The target is 5-hydroxyisourate hydrolase from Actinomycetes, an enzyme of uric acid breakdown, possibly represented here by a single domain. The site is a patch of strands and adjoining loops, much of it near the C-terminus. All structures and binding outcomes below come from computation, and none has been measured.

Target sequence: MSAVTTHVLDAAQGAPAAGVAVRLETADGTPLADGTPAATGRTDDDGRCRDLGPDRLDAGDYRLTFDTGEYFDQQGTPTFYPQVSITFRIADPGQHHHVPLLLSPFAYSTYRGS

Starting binder, an 84-residue minibinder: SNEREYEPYFNIAVGGVVYEPIRYSAPEDESLDLEVLKEALRRSGGVEPAEIPERDLRRILRIAREHLPVMLREIRREIREENQ

Here is the predicted structure of the unmutated complex.
């Protein structure tokens, strides 16, 4: 299982947000633990991205970027955000990090569980 | 107590202004009203709620209320799946 997972939901429709491009990078632009500059994927029909980087990441700061503007453009829906980025910290590499995203055209939200 | 802690973060754009109402910290407290929103905004250290037009506060509240039921449903689903 990848160290970082996400789940993207369209809060305005109450449904998964499918087809959203997602990137995971270190916040400072150095390569990920597997040597790649970024892990990339696209959300499936359930709004999840299955393979988003290695199973283990070093402690440090990271950024998830979601191409939410493209998602709303495909629906013909105006949005304030061309993309959404969430910067987060991995303090304990042994923990799994779930970073969900809820969308509407003029808002986004996330939450972190214990 | 075996409560899970959830720290919702909202970013909401109203009238071309971005409001970052900060952590709504108690998913078991499912009510979000205008006074709870004002307190969350105050804790964020950003714009004072008294300086935000009430119409914009109500728009922010409406959007946050749109997100919360979806968020809580997904949190509850995650808890059920962990307990199987």
């Amino acid at each position: 299982m990848s160290a970082v997972t996400t789940h993207v939901l369209d809060a305005a429709q109450g449904a998964p947000a499918a087809g959203v491009a997602v990137r995971l990078e270190t916040a400072d632009g150095t390569p990920l633990a597997d040597g790649t500059p970024a892990a990339t994927g696209r959300t499936d029909d359930d709004g999840r991205c299955r393979d988003l980087g290695p199973d283990r990441l070093d402690a440090g700061d990271y950024r998830l970027t979601f191409d939410t503007g493209e998602y709303f453009d495909q629906q013909g829906t105006p949005t304030f955000y061309p993309q959404v980025s969430i910067t987060f910290r991995i303090a304990d590499p042994g923990q799994h990090h779930h970073v969900p995203l809820l969308l509407s055209p003029f808002a986004y939200s996330t939450y972190r569980g214990s | 107590s075996n409560e899970r802690e959830y720290e919702p973060y909202f970013n909401i754009a109203v009238g071309g202004v971005v409001y970052e109402p900060i952590r709504y910290s108690a998913p078991e407290d499912e009510s979000l009203d205008l006074e709870v929103l004002k307190e969350a905004l105050r804790r964020s250290g950003g714009v004072e709620p008294a300086e935000i037009p009430e119409r914009d506060l109500r728009r922010i509240l409406r959007i946050a209320r749109e997100h919360l039921p979806v968020m809580l449903r997904e949190i509850r689903r995650e808890i059920r799946e962990e307990n199987q």

The binder's first strand pairs with the target backbone at Phe106, Tyr108 and Thr110, while its second helix lies over target Leu9, Ala11, Leu102 and Tyr111. All substitutions are in the binder, and the starting design is the initial running best.

The first variant combines p.Glu5Tyr and p.Glu7Asp. Loop residue Glu5 grazes target Arg112 and Gly113, and Glu7, in the first strand, grazes target Thr110 through Arg112. The model suggests that the pair leaves affinity far lower than before. No reliable pose emerges, and such faint original contacts do not explain why.

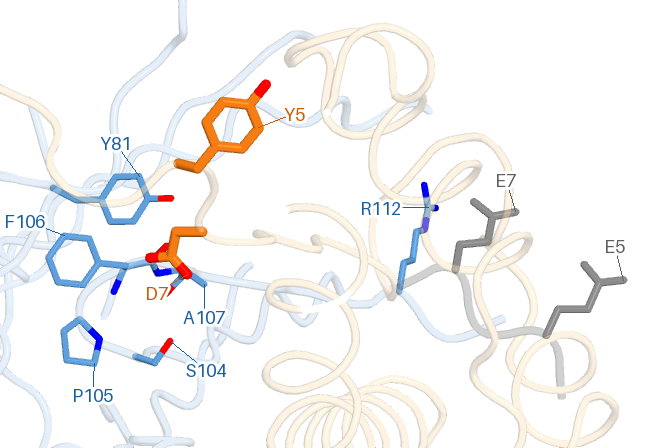
Substitutions p.Glu5Tyr and p.Glu7Asp laid onto the earlier pose, with old side chains gray, new ones orange and target residues, including Arg112, blue. Dashes in these pictures mark polar contacts in a single prediction; only those that persist from model to model count as bonds in the text.

Next come p.Arg4Lys and p.Met71Lys. Arg4, in a loop, brushes target Ser114, while Met71, in the second helix, rests against target Leu102 and Tyr111. After these substitutions, predicted affinity is much lower, and the binder cannot be placed with confidence. Burying a charged lysine against a nonpolar patch is a plausible cause, though it is not tested alone.

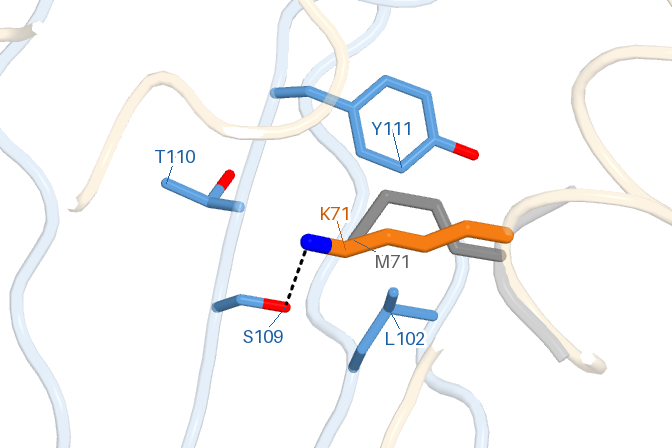
Substitution p.Met71Lys beside target Leu102, Ser109, Thr110 and Tyr111.

Pro21, in the second strand, has no steady contact with the target, and p.Pro21Ile replaces it. This variant is predicted to be a much weaker binder than the running best. Its pose is uncertain, and no direct contact accounts for the loss.

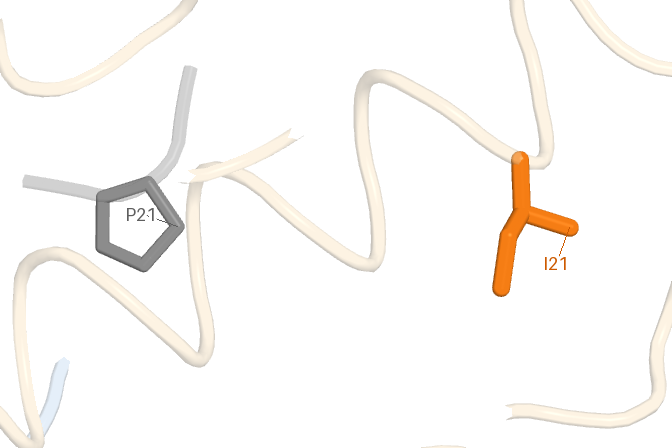
Substitution p.Pro21Ile laid onto the earlier pose, with no target residue close enough to draw.

Another variant pairs p.Tyr9Asn with p.Glu66Thr. Tyr9, in the first strand, lies against target Thr110 and shares backbone hydrogen bonding with it; helical Glu66 meets target Ala11 and Ala12. If both are introduced, binding is expected to weaken sharply. The model finds no convincing complex. Both side chains shrink, so lost packing may contribute.

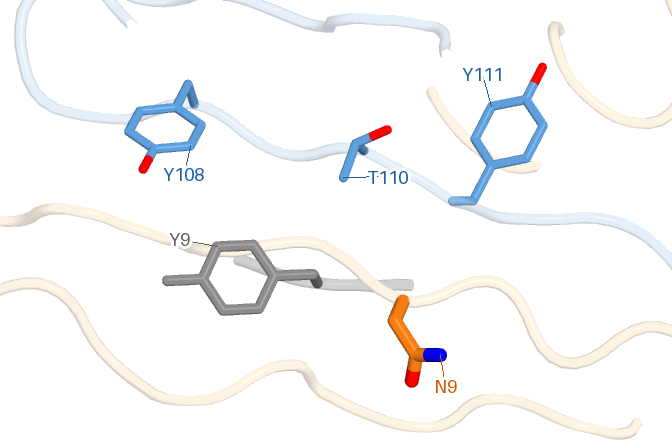
Substitution p.Tyr9Asn laid onto the earlier pose near target Tyr108, Thr110 and Tyr111.

In the second helix, p.Glu74Leu and p.Ile75Ala alter residues that touch target Leu9 and Tyr111, respectively. Checked in silico, the pair looks like a large downgrade, with no dependable pose. Alanine may be too small to cover the tyrosine ring, but the new leucine could also be responsible.

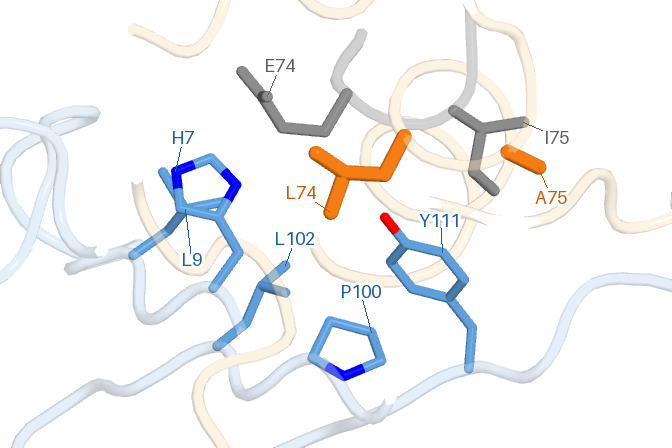
Substitutions p.Glu74Leu and p.Ile75Ala laid onto the earlier pose near target His7, Leu9, Leu102 and Tyr111.

The single substitution p.Pro8Leu falls in the first strand, where proline only skims target Thr110 and Tyr111. The model suggests that it leaves affinity higher than before. Leu8 settles against target Ser109, binder Glu5 gains a hydrogen bond to target Ser114, and binder Tyr9 reaches target Arg112, although binder Asn11 loses its hold on target Tyr81. Leucine restores the backbone NH that proline lacks and probably lets the strand pair more regularly. This variant becomes the running best.

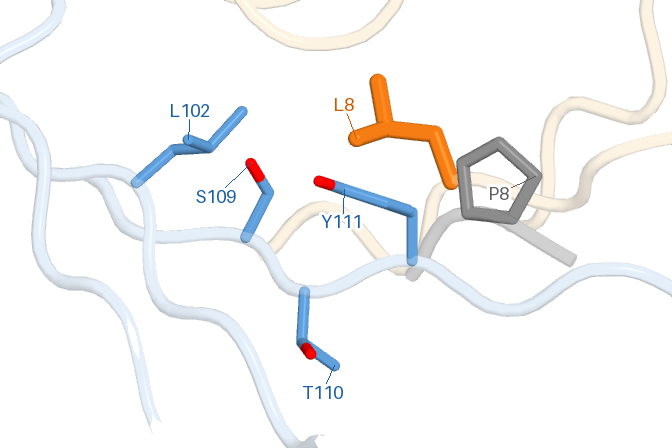
Substitution p.Pro8Leu beside target Leu102, Ser109, Thr110 and Tyr111.

Glu78, in the second helix, hydrogen-bonds to target Tyr111 and is changed by p.Glu78Leu. After this substitution, computed affinity is far lower. Leucine touches the tyrosine but cannot hydrogen-bond through its side chain, and binder Glu74 loses a hydrogen bond to target His7. This edge of the interface may prefer a polar residue.

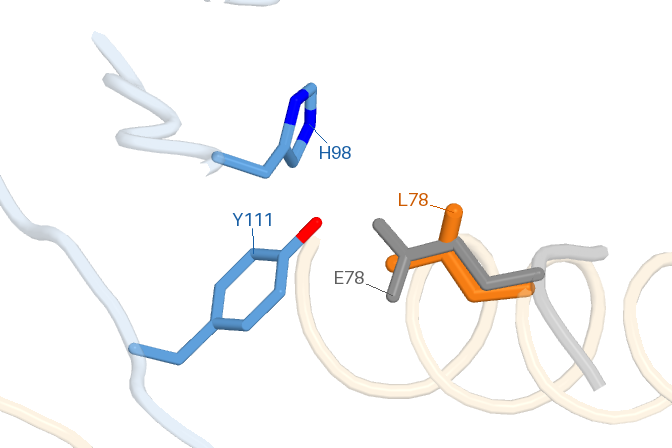
Substitution p.Glu78Leu near target His98 and Tyr111.

Substitutions p.Gly46Val, in a loop, and p.Pro69Arg, in the second helix, replace residues with no lasting target contact. The variant is a stronger predicted binder than the running best, and both substitutions are carried forward. Neither new residue engages the target. Binder Val70 loses contact with target Leu102 and binder Glu78 loses its bond to target Tyr111, so that bond alone is unlikely to explain the previous result. Removing a helical proline may steady the fold, but the contacts do not explain the gain and neither substitution is isolated.

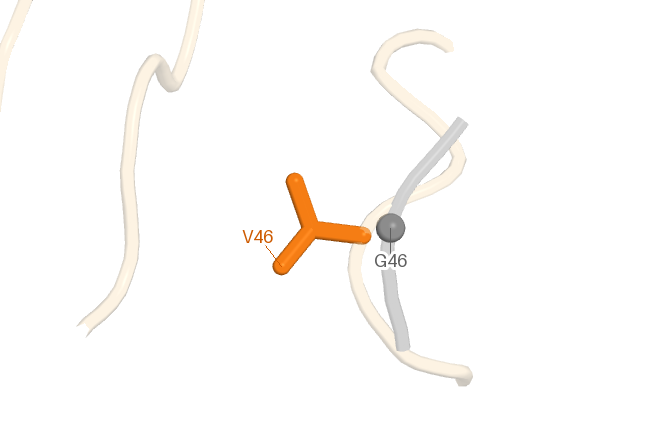
Substitution p.Gly46Val, with no target residue close enough to draw.

Next, p.Glu5Phe accompanies p.His67Gln. The Glu5 backbone hydrogen-bonds to target Ser114. His67, in the second helix, nestles among target Ala11, Leu102, Leu103, Ala107 and Tyr108 and hydrogen-bonds to target Ser104 and Ser109. With both introduced, modelled binding weakens. Phe5 preserves the backbone bonding, and Gln67 keeps the serine bonds and adds one to the target Leu102 backbone, but loses target Leu103 and Ala107. Glutamine may fill this pocket less well than a ring. Binder Tyr9 also lets go of target Arg112.

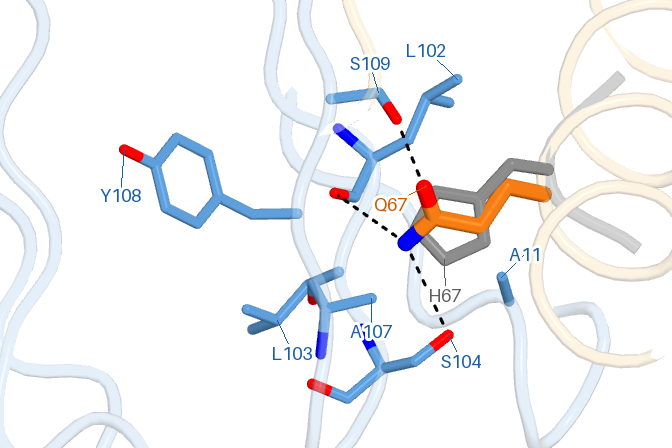
Substitution p.His67Gln among target Ala11, Leu102, Ser104, Ala107 and Ser109.

Further along that helix are p.Arg73Lys and p.Glu74Gln. Arg73 just reaches target Gly14, and Glu74 leans on target Leu9. In silico, the pair looks like a downgrade. Lys73 makes no steady contact, while Gln74 touches target His7 as well as Leu9. These small shifts offer no clear explanation.

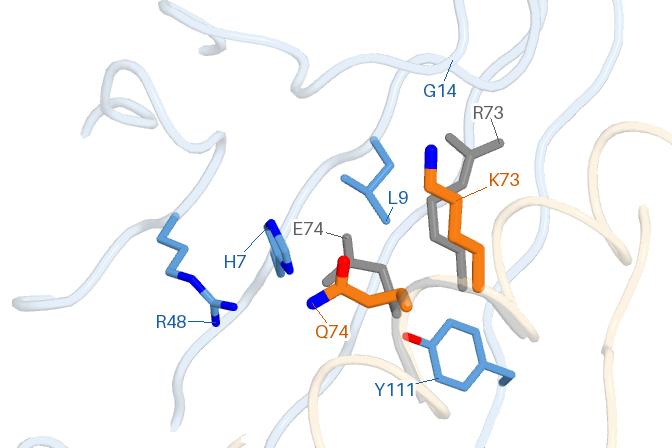
Substitutions p.Arg73Lys and p.Glu74Gln near target His7, Leu9, Gly14 and Arg48.

The following variant carries p.Tyr9Arg and p.Glu66Tyr. Tyr9 now lies against target Thr110 and Arg112 and hydrogen-bonds to both, while Glu66 only brushes target Ala11, Ala12 and Ser104. The model puts affinity far lower than before. Arg9 retains the backbone pairing with target Thr110 but loses the packing and brings a positive charge close to target Arg112. Tyr66 merely grazes target Ala11. Repulsion may add to the cost of losing the ring at position 9, though the two substitutions cannot be separated.

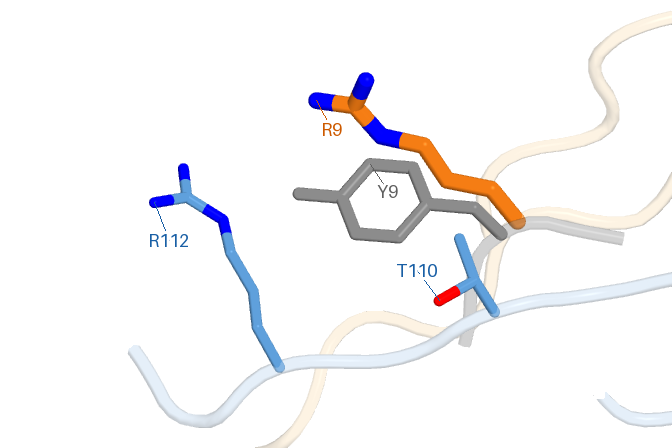
Substitution p.Tyr9Arg beside target Thr110 and Arg112.

Substitutions p.Glu5Tyr and p.Pro21Ile return, this time together. Glu5 bonds through its backbone to target Ser114, and Pro21 still has no steady contact. After the pair, predicted affinity is higher, making this the running best. Tyr5 keeps the backbone bonding and Ile21 stays off the target. Binder Tyr6, Glu7 and Tyr9 gain packing against target Tyr111, Arg112 and Tyr108, respectively, while Tyr9 releases target Arg112 and binder Leu8 leaves target Ser109. The strand seems to reseat. Both substitutions appeared in much poorer variants of the starting design, so their effects probably depend on the surrounding sequence.

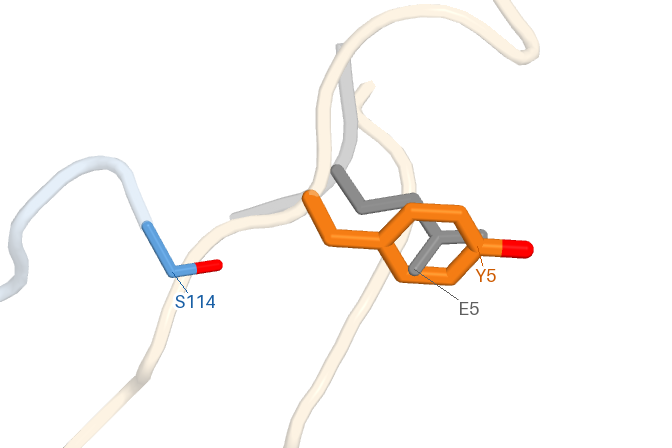
Substitution p.Glu5Tyr beside target Ser114.

With p.His67Met, the binder's histidine is replaced on its own, in the pocket where it hydrogen-bonds to target Ser104 and Ser109. The variant is predicted to bind far more weakly than the running best. Methionine retains most of the packing but bonds to neither serine, and binder Glu66 leaves target Ala11 and Ala12. A new salt bridge from binder Glu74 to target Arg48 does not compensate. The pocket apparently needs a polar partner for its hydroxyls.

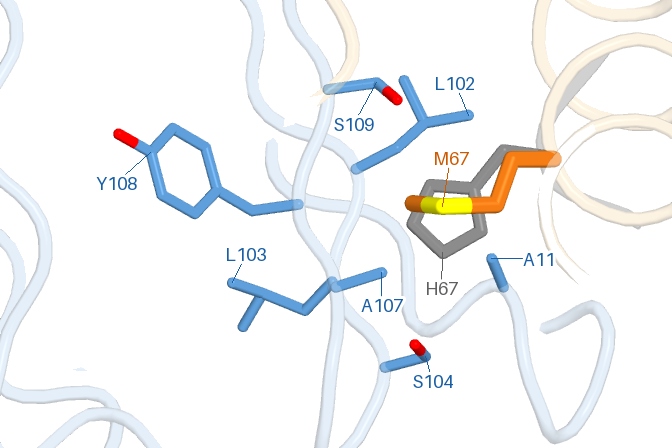
Substitution p.His67Met among target Leu102, Leu103, Ser104, Tyr108 and Ser109.

Substitution p.Glu78Pro removes a glutamate that, in the current complex, both touches and hydrogen-bonds to target Tyr111. If it is introduced, binding is expected to fall steeply. Pro78 has no steady target contact, and binder Glu66 again loses the two target alanines. Like leucine, proline is nonpolar, and it probably distorts the helix as well.

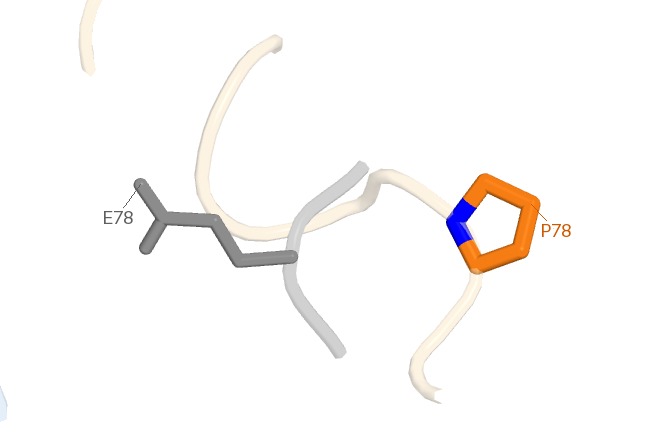
Substitution p.Glu78Pro, with the old binder laid onto the new pose and no target residue close enough to draw.

Another variant joins p.Glu7Asp to p.His67Gln. Glu7 now has backbone pairing, packing and a salt bridge with target Arg112, and His67 occupies its pocket between the target serines. Checked computationally, this looks like a downgrade. Asp7 keeps the backbone pairing and bonds to target Ser114, but seems too short for the salt bridge. Gln67 holds both serines with reduced packing. Either change could account for the loss.

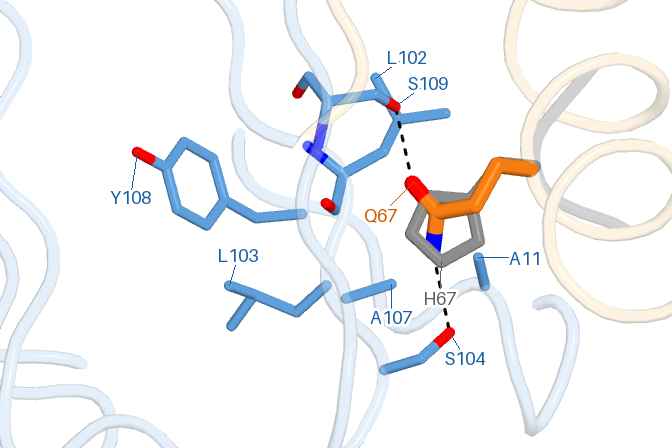
Substitution p.His67Gln near target Leu102, Ser104, Ala107 and Ser109.

Helical Ile75 rests on target Tyr111 and is changed by p.Ile75Pro. The model suggests that this leaves affinity much lower than before. Pro75 loses the contact, and binder Glu78 abandons target Tyr111 for a salt bridge with target Arg48. Proline likely both bends the helix and uncovers the ring.

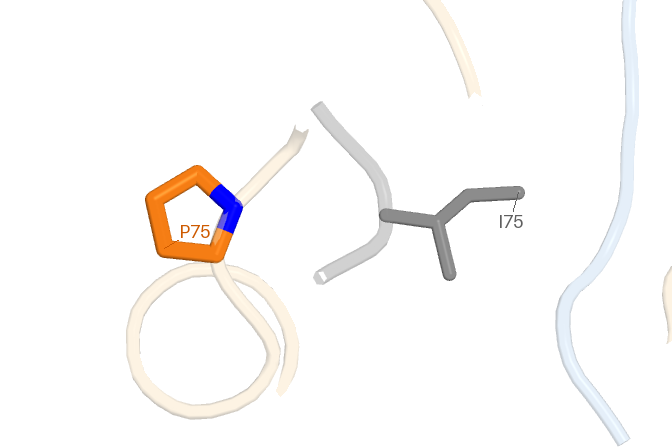
Substitution p.Ile75Pro, with the old binder laid onto the new pose and no target residue close enough to draw.

Substitutions p.Glu66Gln and p.His67Gln alter helical neighbors: Glu66 sits against target Ala11 and Ala12, and His67 in the serine pocket. After both, computed affinity is lower. Gln66 makes only glancing contact, while Gln67 keeps the serine bonds but retains packing only with target Ala107. Every Gln67 variant declines less than Met67 does, which fits a pocket that wants both hydrogen bonds and a ring, although glutamine is never tested alone.

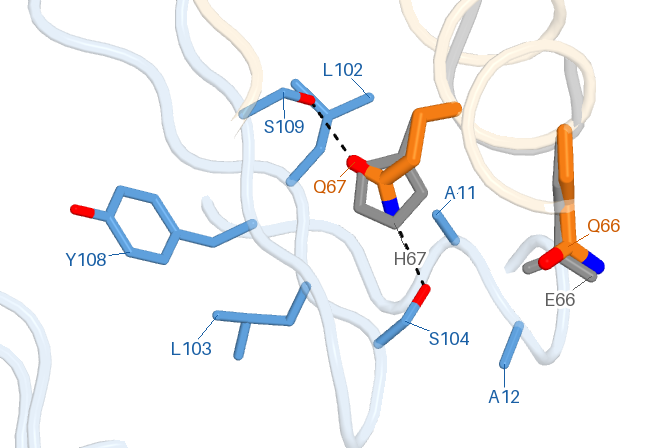
Substitutions p.Glu66Gln and p.His67Gln near target Ala11, Ala12, Ser104 and Ser109.

Next, p.Ala13His is paired with p.Ile75Leu. Ala13, in the first strand, touches target Phe80 and pairs with the target Phe106 backbone, while Ile75 covers target Tyr111. The variant is a weaker predicted binder than the running best. Both positions keep their contacts, and His13 adds a backbone-mediated hydrogen bond to target Tyr81. However, binder Tyr6 loses target Tyr111 and Arg112, and binder Tyr9 loses target Tyr108. The altered side-chain shapes may shift the strand, but which one matters is unresolved.

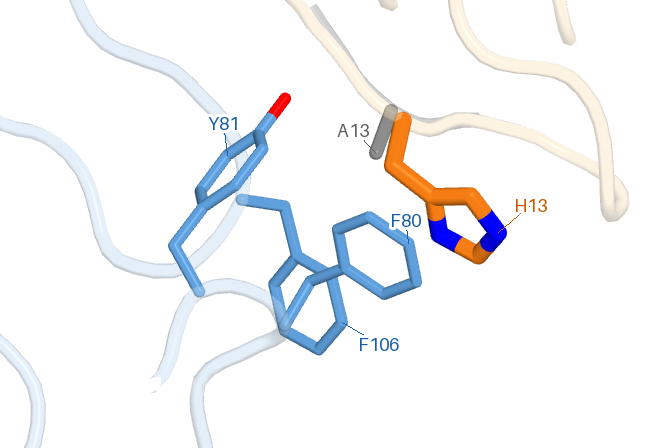
Substitution p.Ala13His beside target Phe80, Tyr81 and Phe106.

The best design overall carries p.Glu5Tyr, p.Pro8Leu, p.Pro21Ile, p.Gly46Val and p.Pro69Arg. It is predicted to bind far better than the starting design, with a confidently modelled interface.

Final binder: SNERYYELYFNIAVGGVVYEIIRYSAPEDESLDLEVLKEALRRSGVVEPAEIPERDLRRILRIAREHLRVMLREIRREIREENQ

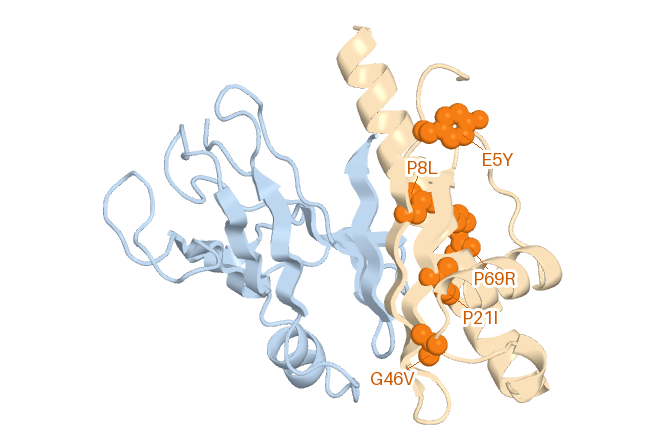
The whole final complex, with the target pale blue, the binder pale orange and side chains that differ from the start shown as orange spheres.

The predictions favor a binder strand that pairs along the target backbone from Phe106 to Ser114, with leucine rather than proline at binder position 8. Along it, the preferred design has Glu7 reaching target Arg112, aromatic Tyr9 against target Tyr108 and Thr110, polar Asn11 at target Tyr81, and small Ala13 by target Phe80, although none of these is tested alone.

On the helix, the predictions favor His67, whose ring both fills its pocket and bonds to target Ser104 and Ser109. They also favor nonpolar Met71 and Ile75 over the target's Leu102 and Tyr111 patch, with polar Glu78 at its edge. Every improvement includes the removal of a proline, though not every such removal helps. The modelled outcomes argue against proline at binder positions 75 and 78, a nonpolar residue at 67 or 78, and, more tentatively, positive charge at 71 or beside target Arg112.